Scientist: The binder covers a largely helical surface of a peptidylprolyl isomerase from ray-finned fish, where hydrophobic and charged side chains mingle. It is a nanobody, and both chains are numbered sequentially.

The target: MGDPDIPACSPLLYQLQLLDIREKPDPLDLLISDRIRIGNQKRERGNFFFQREEFVMAAQSYCMALHVLTTQTRAGESTRVAEHEEVQECRVKCLNNLAATQMKLEHVDEALLTCQDVLFLDPLNVKALFRKGKLLSDKGEYQEAMETLKKALRLEPSTKVGLRPTLFEYFKIHLCTLVQKSLKGYNGKECLILFNK

The starting nanobody: QVQLQESGGGLVQAGGSLRLSCAASGSILALYDVGWYRQAPGKQRELLASITIFGDTDYADSVKDRFTISRDNAKNTVYLQINSLKPEDTAVYYCNSRNPHSTRGALDYWGQGTQVTVSS

In silico complex, binder last:
């Protein structure tokens, strides 16, 4: 409905939101805490659109969140370590959701680039590794896909984020199929043993 | 795949106006920042105007009083209105779309360009 920074139930403000003529604050002028708050609000809006399968609006919302979270603050603002870590965590969440959205839109090259951005910020991100592996496989880059998926599977027991059990089992089966195609001679049981190590 | 196609160029008298269009297929321009550029023979490609996915616009000083960039997401098209044209505006005009959030490995897409020729 409206921008979360605007009081609800204001008839005049509601009309201005419908016309989209309100000026938004420059991210350079926002405090870190405000950027985190606004970034989370935009991410939650993206999640709302994603659940409704409105993937263009979801992607736009995640991009808005990333804009607020990635713009540098003006000189002189002190950033505590905890705030920096919180910004980076929010950025990773937005990028992961954007990659999933781009995959729904079949924007394969953009999704792959977005997964790489996640892995730059969080090199052990299991979700991004699985998505990257799937995207590489879809592009026919089977050797790189296999190495990427192997890394993801070895990290799975230690991740706090977790994948849905059905998605995780799907990728194990897909990876074993890929290994059988690429390396010849491996059977499905041998593939699963390799990835459970 | 993103494919951009410019249109709306042509021959026009000095003082005239044109509206250039950049239409996309295989992608959704609402998800990209878009820029308009021009290149005259023997010169470097010059950024004229840009519009972000948020609607923020920016213009080169040389054109800010005469050119207007706009976006119509329903038509998947970005426009450049070019007014008060001068012979020195003669160039091939290009649109470019750019990933709005990544600084590494960004994907740029370019159209093939449209010729604008301004006669005295």
């Amino acid at each position: 409905m409206g921008d979360p920074d605007i009081p609800a139930c204001s008839p005049l403000l509601y009309q201005l939101q419908l016309l989209d003529i309100r000026e938004k604050p420059d991210p350079l002028d926002l405090l870190i805490s405000d950027r985190i708050r606004i970034g989370n609000q935009k991410r939650e809006r993206g999640n709302f659109f994603f659940q409704r399968e409105e993937f263009v609006m979801a992607a736009q919302s995640y991009c808005m969140a990333l804009h607020v979270l990635t713009t540098q603050t003006r000189a002189g603002e002190s950033t505590r370590v905890a705030e920096h870590e919180e910004v980076q965590e929010c950025r990773v969440k937005c990028l992961n959701n954007l990659a999933a959205t781009q995959m729904k839109l079949e924007h394969v090259d953009e999704a792959l680039l977005t997964c790489q951005d996640v892995l730059f910020l969080d090199p052990l991100n299991v979700k991004a590794l699985f998505r990257k592996g799937k995207l590489l496989s879809d592009k026919g880059e089977y050797q790189e896909a296999m190495e990427t998926l192997k890394k993801a599977l070895r990290l799975e027991p230690s991740t706090k984020v977790g994948l849905r059990p059905t998605l995780f089992e799907y990728f194990k089966i897909h990876l074993c199929t890929l290994v059988q195609k690429s390396l010849k001679g491996y059977n499905g049981k041998e593939c699963l043993i390799l990835f459970n190590k | 795949q993103v494919q951009l196609q410019e249109s709306g160029g042509g021959l026009v008298q000095a003082g005239g106006s044109l509206r250039l269009s950049c239409a996309a297929s295989g992608s959704i321009l609402a998800l990209y920042d878009v820029g308009w550029y021009r290149q005259a023979p023997g010169k470097q490609r010059e950024l004229l105007a840009s519009i972000t996915i948020f609607g923020d616009t920016d213009y080169a000083d040389s054109v800010k009083d005469r050119f207007t960039i706009s976006r119509d997401n329903a038509k998947n098209t970005v426009y450049l209105q070019i007014n008060s044209l001068k012979p020195e505006d003669t160039a091939v005009y290009y649109c470019n779309s750019r990933n709005p959030h990544s600084t590494r490995g960004a994907l740029d897409y370019w159209g093939q360009g449209t010729q604008v020729t301004v006669s005295s």

Colleague: Every structure and effect we discuss is computed by a prediction model, not measured.

Scientist: Binder Tyr109, in CDR3, grazes target Glu110. Should I worry that Y109F might wreck binding?

Colleague: It is predicted to weaken it, and no reliable pose emerges. The hydroxyl may matter beside that carboxylate.

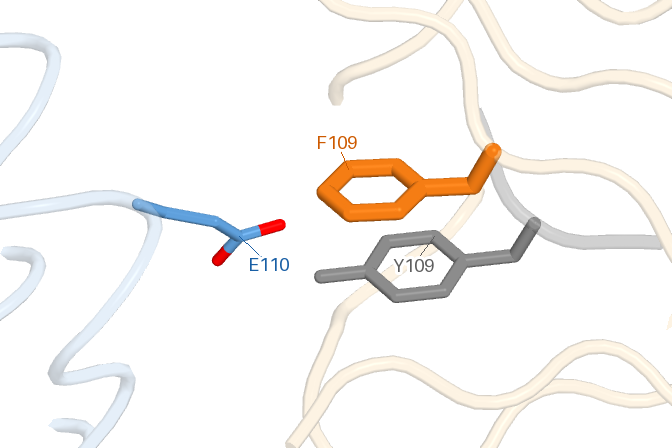
Y109F near target Glu110, with the old side chain gray, the new one orange and target residues blue. In every panel, a dashed line is a polar contact in that particular model; the text goes by what most predictions agree on, which may be fewer bonds.

Scientist: Is Y109I, at that same light contact, favourable or unfavourable?

Colleague: Unfavourable in the prediction, again with an uncertain pose. Isoleucine also lacks a hydrogen-bonding group, so the starting sequence remains the working design.

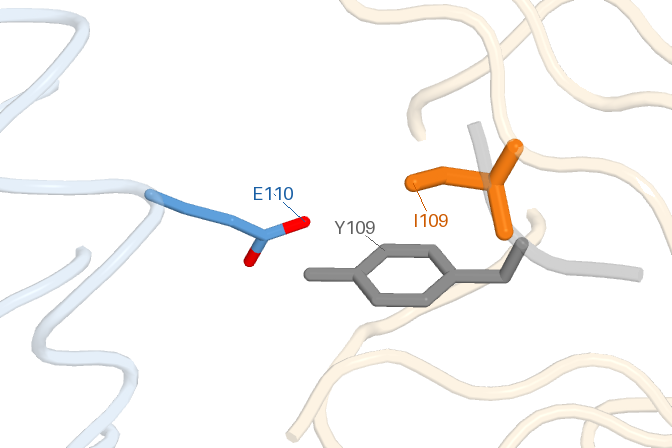
Y109I near target Glu110.

Scientist: Take I28V, Y32L, G105E and Y109W together. In CDR1, Ile28 rests against target Val56 and Tyr32 against Glu110; in CDR3, Gly105 skims target Leu113 and Tyr109 skims Glu110. True or false: binding changes very little.

Colleague: False; predicted binding deteriorates sharply. With no dependable pose and four substitutions, none can be singled out.

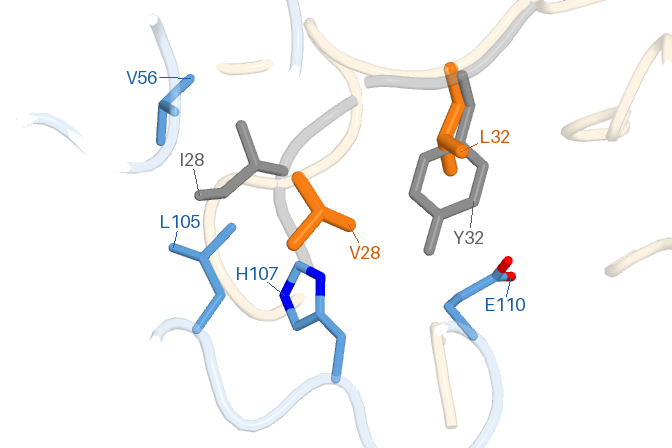
I28V and Y32L overlaid on the earlier pose, with target Val56, Leu105, His107 and Glu110.

Scientist: CDR3's Arg104 lies against target Phe120. What would you anticipate from R104L?

Colleague: An expected improvement, making this the working design. Leucine contacts target Gln116 as well as Phe120, and binder Tyr109 gains a hydrogen bond to Glu110. An uncharged side chain probably suits that aromatic patch.

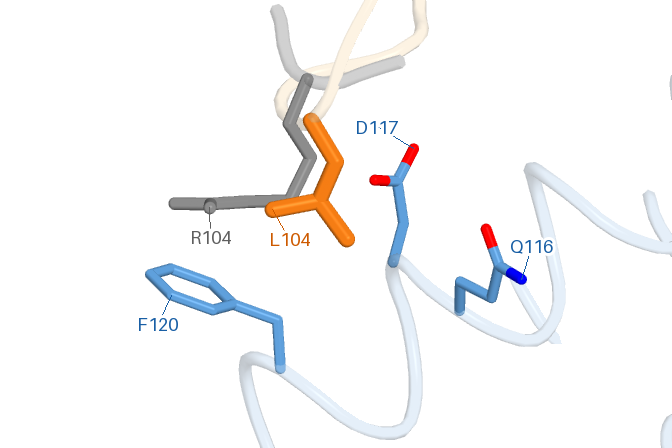
R104L with target Gln116, Asp117 and Phe120.

Scientist: Consider Y32W, S102G, L104S and Y109W. Both tyrosines now hydrogen-bond to target Glu110, Ser102 brushes target Leu113 and Asp117, and Leu104 meets Gln116 and Phe120. Is there cause for concern?

Colleague: Yes, binding is predicted to worsen greatly, and the model cannot place the binder reliably. Losing both tyrosine hydroxyls and the leucine could all contribute.

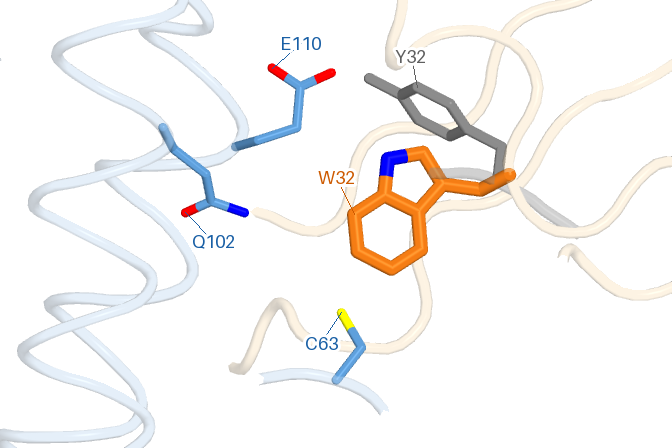
Y32W overlaid on the earlier pose, with target Cys63, Gln102 and Glu110.

Scientist: Leu107 in CDR3 sits against target Asp109 and Glu110. Does L107H help or hurt?

Colleague: It hurts computed binding. Histidine contacts target Leu113 instead. Despite new packing elsewhere, binder Tyr109 loses its bond to Glu110 and binder His101 leaves target Leu98, suggesting the loop is disturbed.

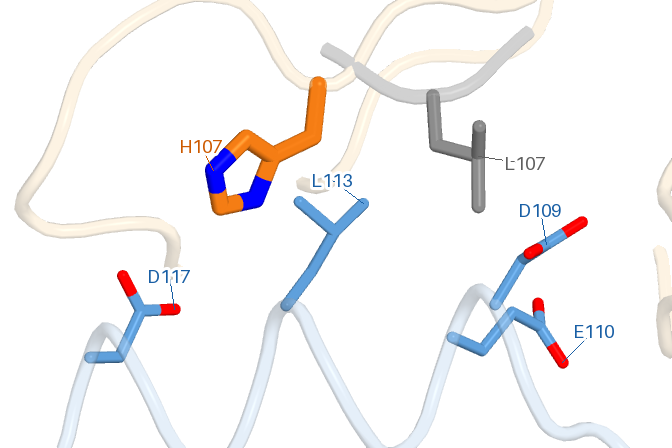
L107H with target Asp109, Glu110, Leu113 and Asp117.

Scientist: Now S27R, S102L, L104M and L107G. CDR1's Ser27 just reaches target His107, and Ser102 brushes Leu113 and Asp117. Leu104 contacts target Gln116 and Phe120, and Leu107 contacts Asp109 and Glu110. Binding stays about the same: true or false?

Colleague: False; modelled binding improves, and this becomes the working design. The pose shifts. Arg27 forms a salt bridge with target Glu110, Leu102 nestles against Leu113 and Asp117, and Met104 keeps Phe120 while making a backbone hydrogen bond to Asp117. Gly107 only skims Leu113. Binder Tyr32 gains a bond to target Gln102, while CDR2 loses contact with target Cys63 and Met64. Charge pairing and added packing plausibly help, but the credit belongs to the group.

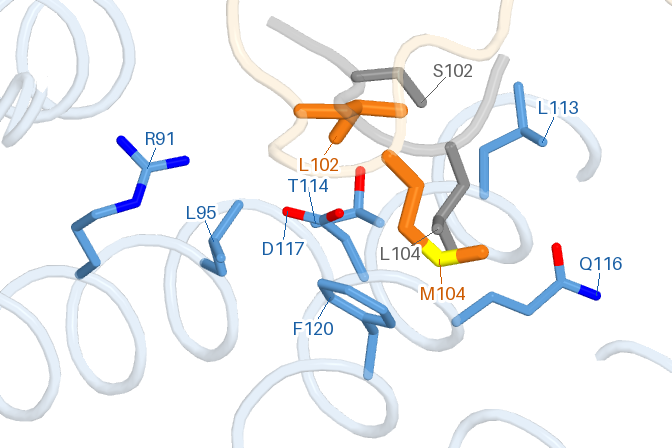
L104M and S102L with target Arg91, Leu95, Leu113, Thr114, Gln116, Asp117 and Phe120.

Scientist: That leaves CDR2's Ile53 without a consistent target contact. What would you expect of I53M?

Colleague: A predicted gain, so it joins the working design. Methionine reaches target Cys63, and its longer, flexible side chain probably spans the gap left by the shift.

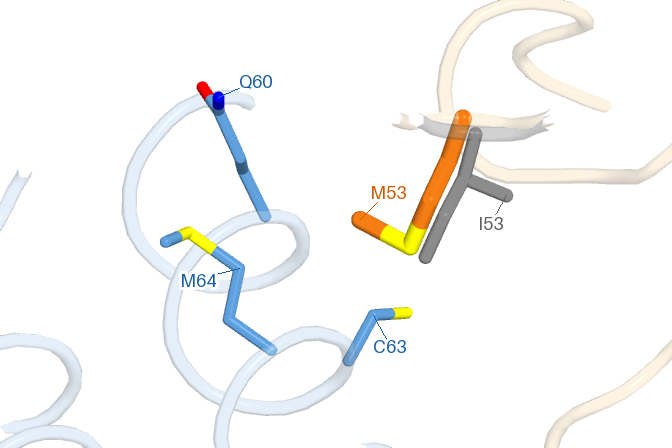
I53M with target Gln60, Cys63 and Met64.

Scientist: Binder Tyr109 now lightly touches target Asp109, Glu110 and Leu113. Should Y109F worry me in this setting?

Colleague: Yes, binding is expected to weaken. Phenylalanine settles against Leu113, but a hydroxyl seems preferable beside the two acids, even without a steady hydrogen bond.

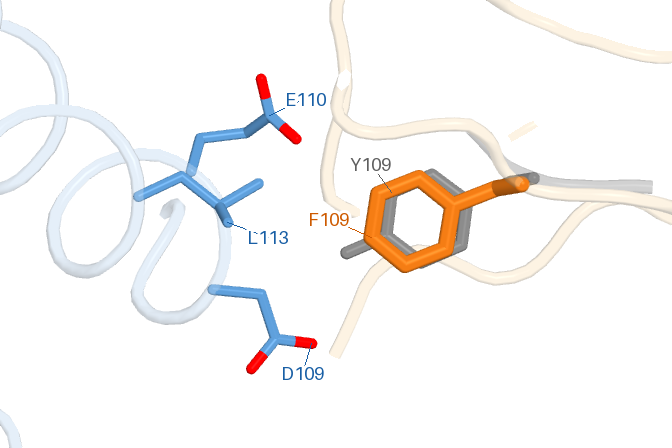
Y109F with target Asp109, Glu110 and Leu113.

Scientist: CDR1's Leu31 lies across target Ala59, Gln60 and Cys63. Is L31K favourable or unfavourable?

Colleague: Strongly unfavourable, the model predicts, with no credible pose. Burying a charge against this uncharged stretch of helix is probably costly.

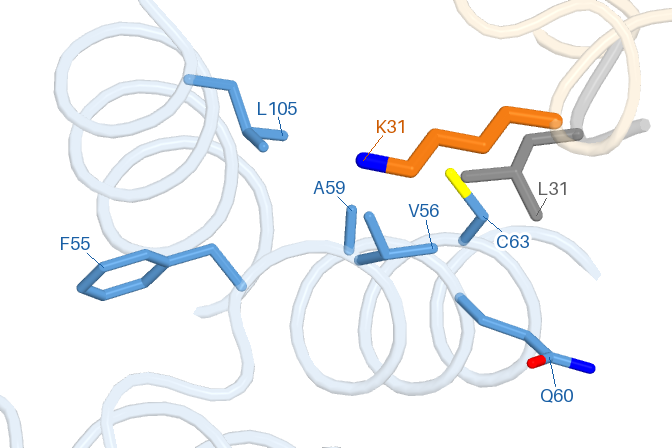
L31K overlaid on the earlier pose, with target Phe55, Val56, Ala59, Gln60, Cys63 and Leu105.

Scientist: Suppose we combine I28T, L31Y, M104I and A106Y. Ile28 touches target Val56 and His107, Leu31 covers Ala59, Gln60 and Cys63, Met104 engages Asp117 and Phe120, and Ala106 grazes Leu113. True or false: little changes.

Colleague: False; predicted binding falls steeply and the pose is uncertain. Several hydrophobic contacts are reshaped at once, so the cause is unresolved.

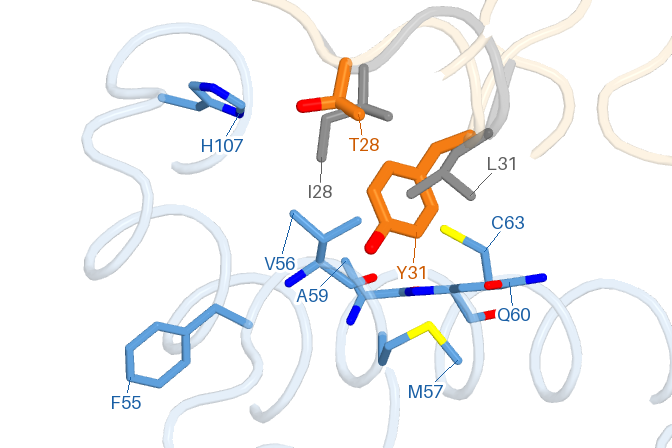
L31Y and I28T overlaid on the earlier pose, with target Phe55, Val56, Met57, Ala59, Gln60, Cys63 and His107.

Scientist: Binder Gly107 only skims target Leu113. What would G107N do?

Colleague: I would anticipate a large decline. Asparagine finds no stable partner, binder His101 loses its backbone bond to target Arg91, and binder Thr103 leaves target Leu121. In this pose, CDR3 may depend on glycine's smallness or flexibility.

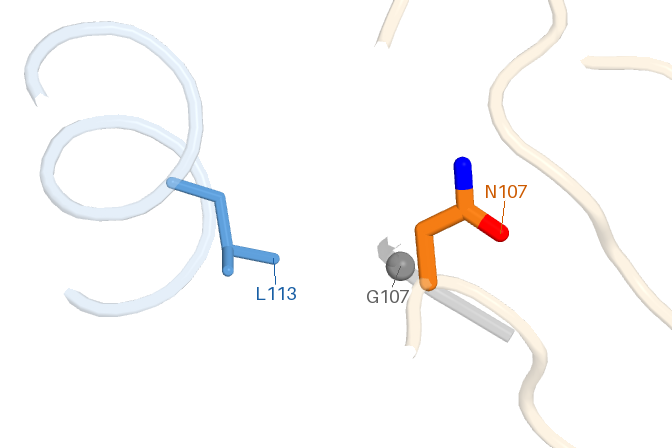
G107N near target Leu113.

Scientist: Binder Tyr32 hydrogen-bonds to target Gln102 and Glu110. Could Y32Q damage binding?

Colleague: Yes, it is predicted to. Glutamine only brushes Glu110, and binder Met53 loses target Cys63. Though polar, glutamine presumably lacks the reach and rigidity to bridge both partners.

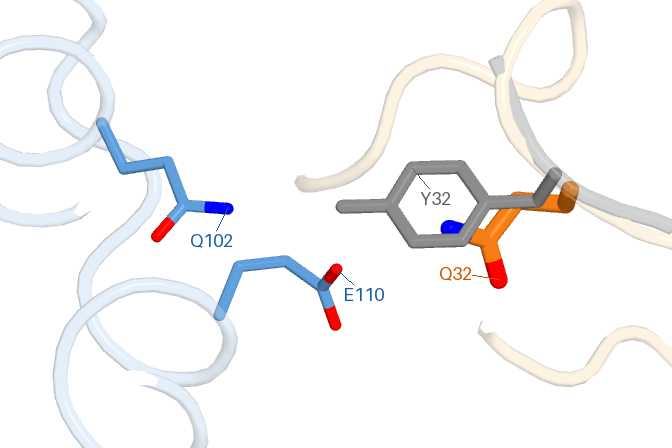
Y32Q with target Gln102 and Glu110.

Scientist: CDR2's Phe54 leans on target His67. Which way does F54Y go?

Colleague: Toward weaker computed binding. Tyrosine still meets His67, so the contacts do not explain the loss.

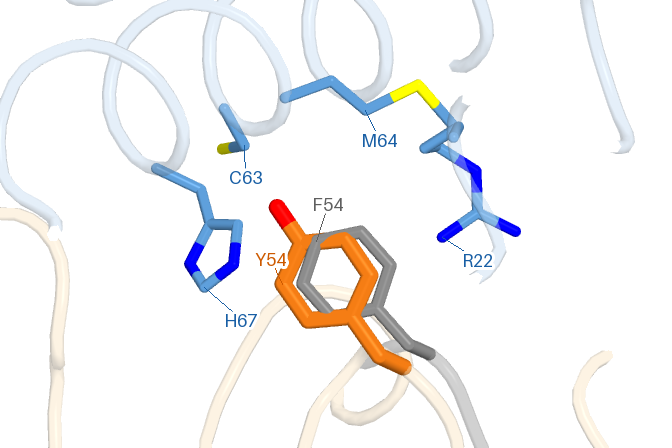
F54Y with target Arg22, Cys63, Met64 and His67.

Scientist: Take R27S, M53L, M104R and G107L. Arg27 pairs with target Glu110, Met53 touches Cys63, Met104 engages Asp117 and Phe120, and Gly107 skims Leu113. True or false: binding hardly moves.

Colleague: False; it deteriorates markedly in the prediction, with no trustworthy pose. Three substitutions restore starting residues, which may no longer suit the shifted interface, but their effects cannot be separated.

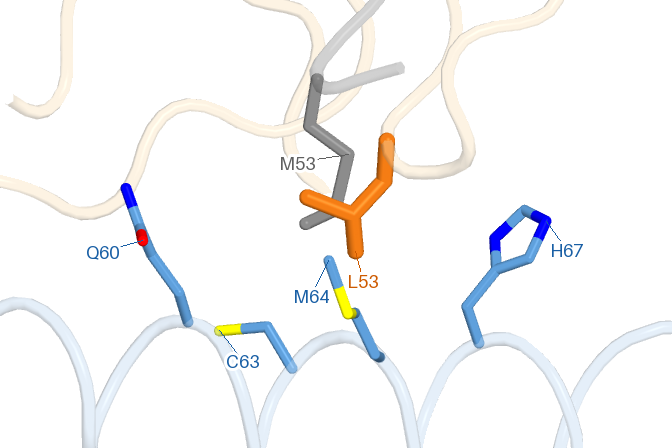
M53L overlaid on the earlier pose, with target Gln60, Cys63, Met64 and His67.

Scientist: Binder Met104 rests on target Phe120, with a backbone bond to Asp117. What would you anticipate from M104V alone?

Colleague: A large predicted decline. Valine only grazes Asp117, and binder His101 and Thr103 lose their respective contacts with target Arg91 and Leu121. A short, beta-branched side chain probably cannot reach Phe120 and keep the loop seated.

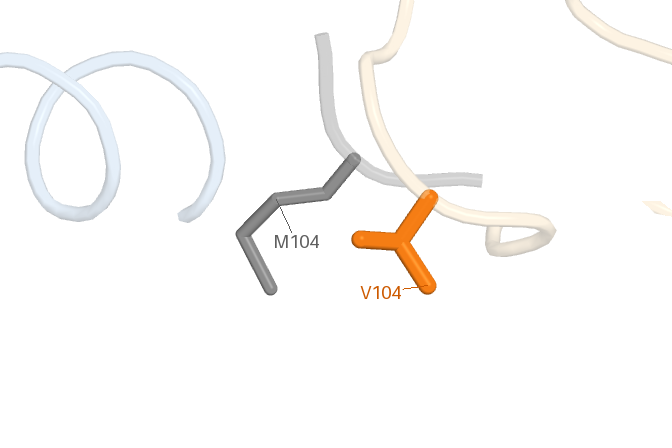
M104V with the earlier binder overlaid on the new pose, and no target residue close enough to draw.

Scientist: Which design is best overall?

Colleague: The one completed by I53M, which also carries S27R, S102L, R104M and L107G relative to the start. Its predicted binding is far better, and its interface is modelled with confidence.

Its sequence: QVQLQESGGGLVQAGGSLRLSCAASGRILALYDVGWYRQAPGKQRELLASITMFGDTDYADSVKDRFTISRDNAKNTVYLQINSLKPEDTAVYYCNSRNPHLTMGAGDYWGQGTQVTVSS

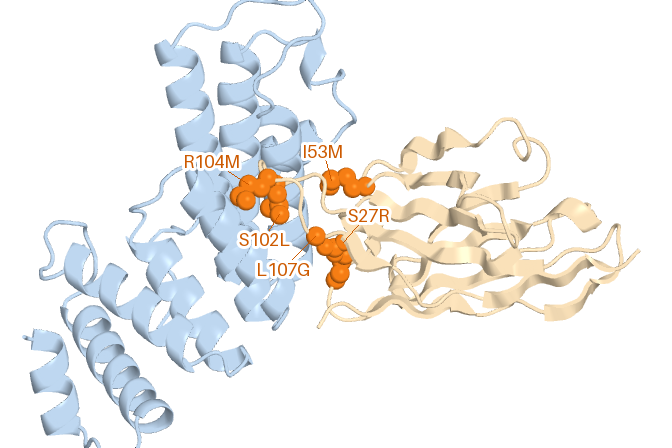
The final complex, with the target pale blue, the binder pale orange and side chains that differ from the start as orange spheres.

Scientist: So what does this target want from a binder?

Colleague: The predictions favour hydrophobic contacts on either side of a polar centre. On one side, binder Ile28, Leu31, Met53 and Phe54 cover the target helix from Val56 to His67. On the other, binder Leu102 meets target Leu113, and a long, uncharged residue at binder position 104 reaches Phe120. Binder His101 and Thr103 secure CDR3 with hydrogen bonds to target Arg91, and Thr103 also bonds to Asp117.

At the centre, target Glu110 is best served by tyrosines at binder positions 32 and 109, along with Arg27, although that arginine's benefit is never isolated. In the final pose, the predictions favour keeping glycine at binder position 107 and avoiding a charge at 31, a short branched residue at 104, an added hydroxyl at 54, or the loss of either of those tyrosines.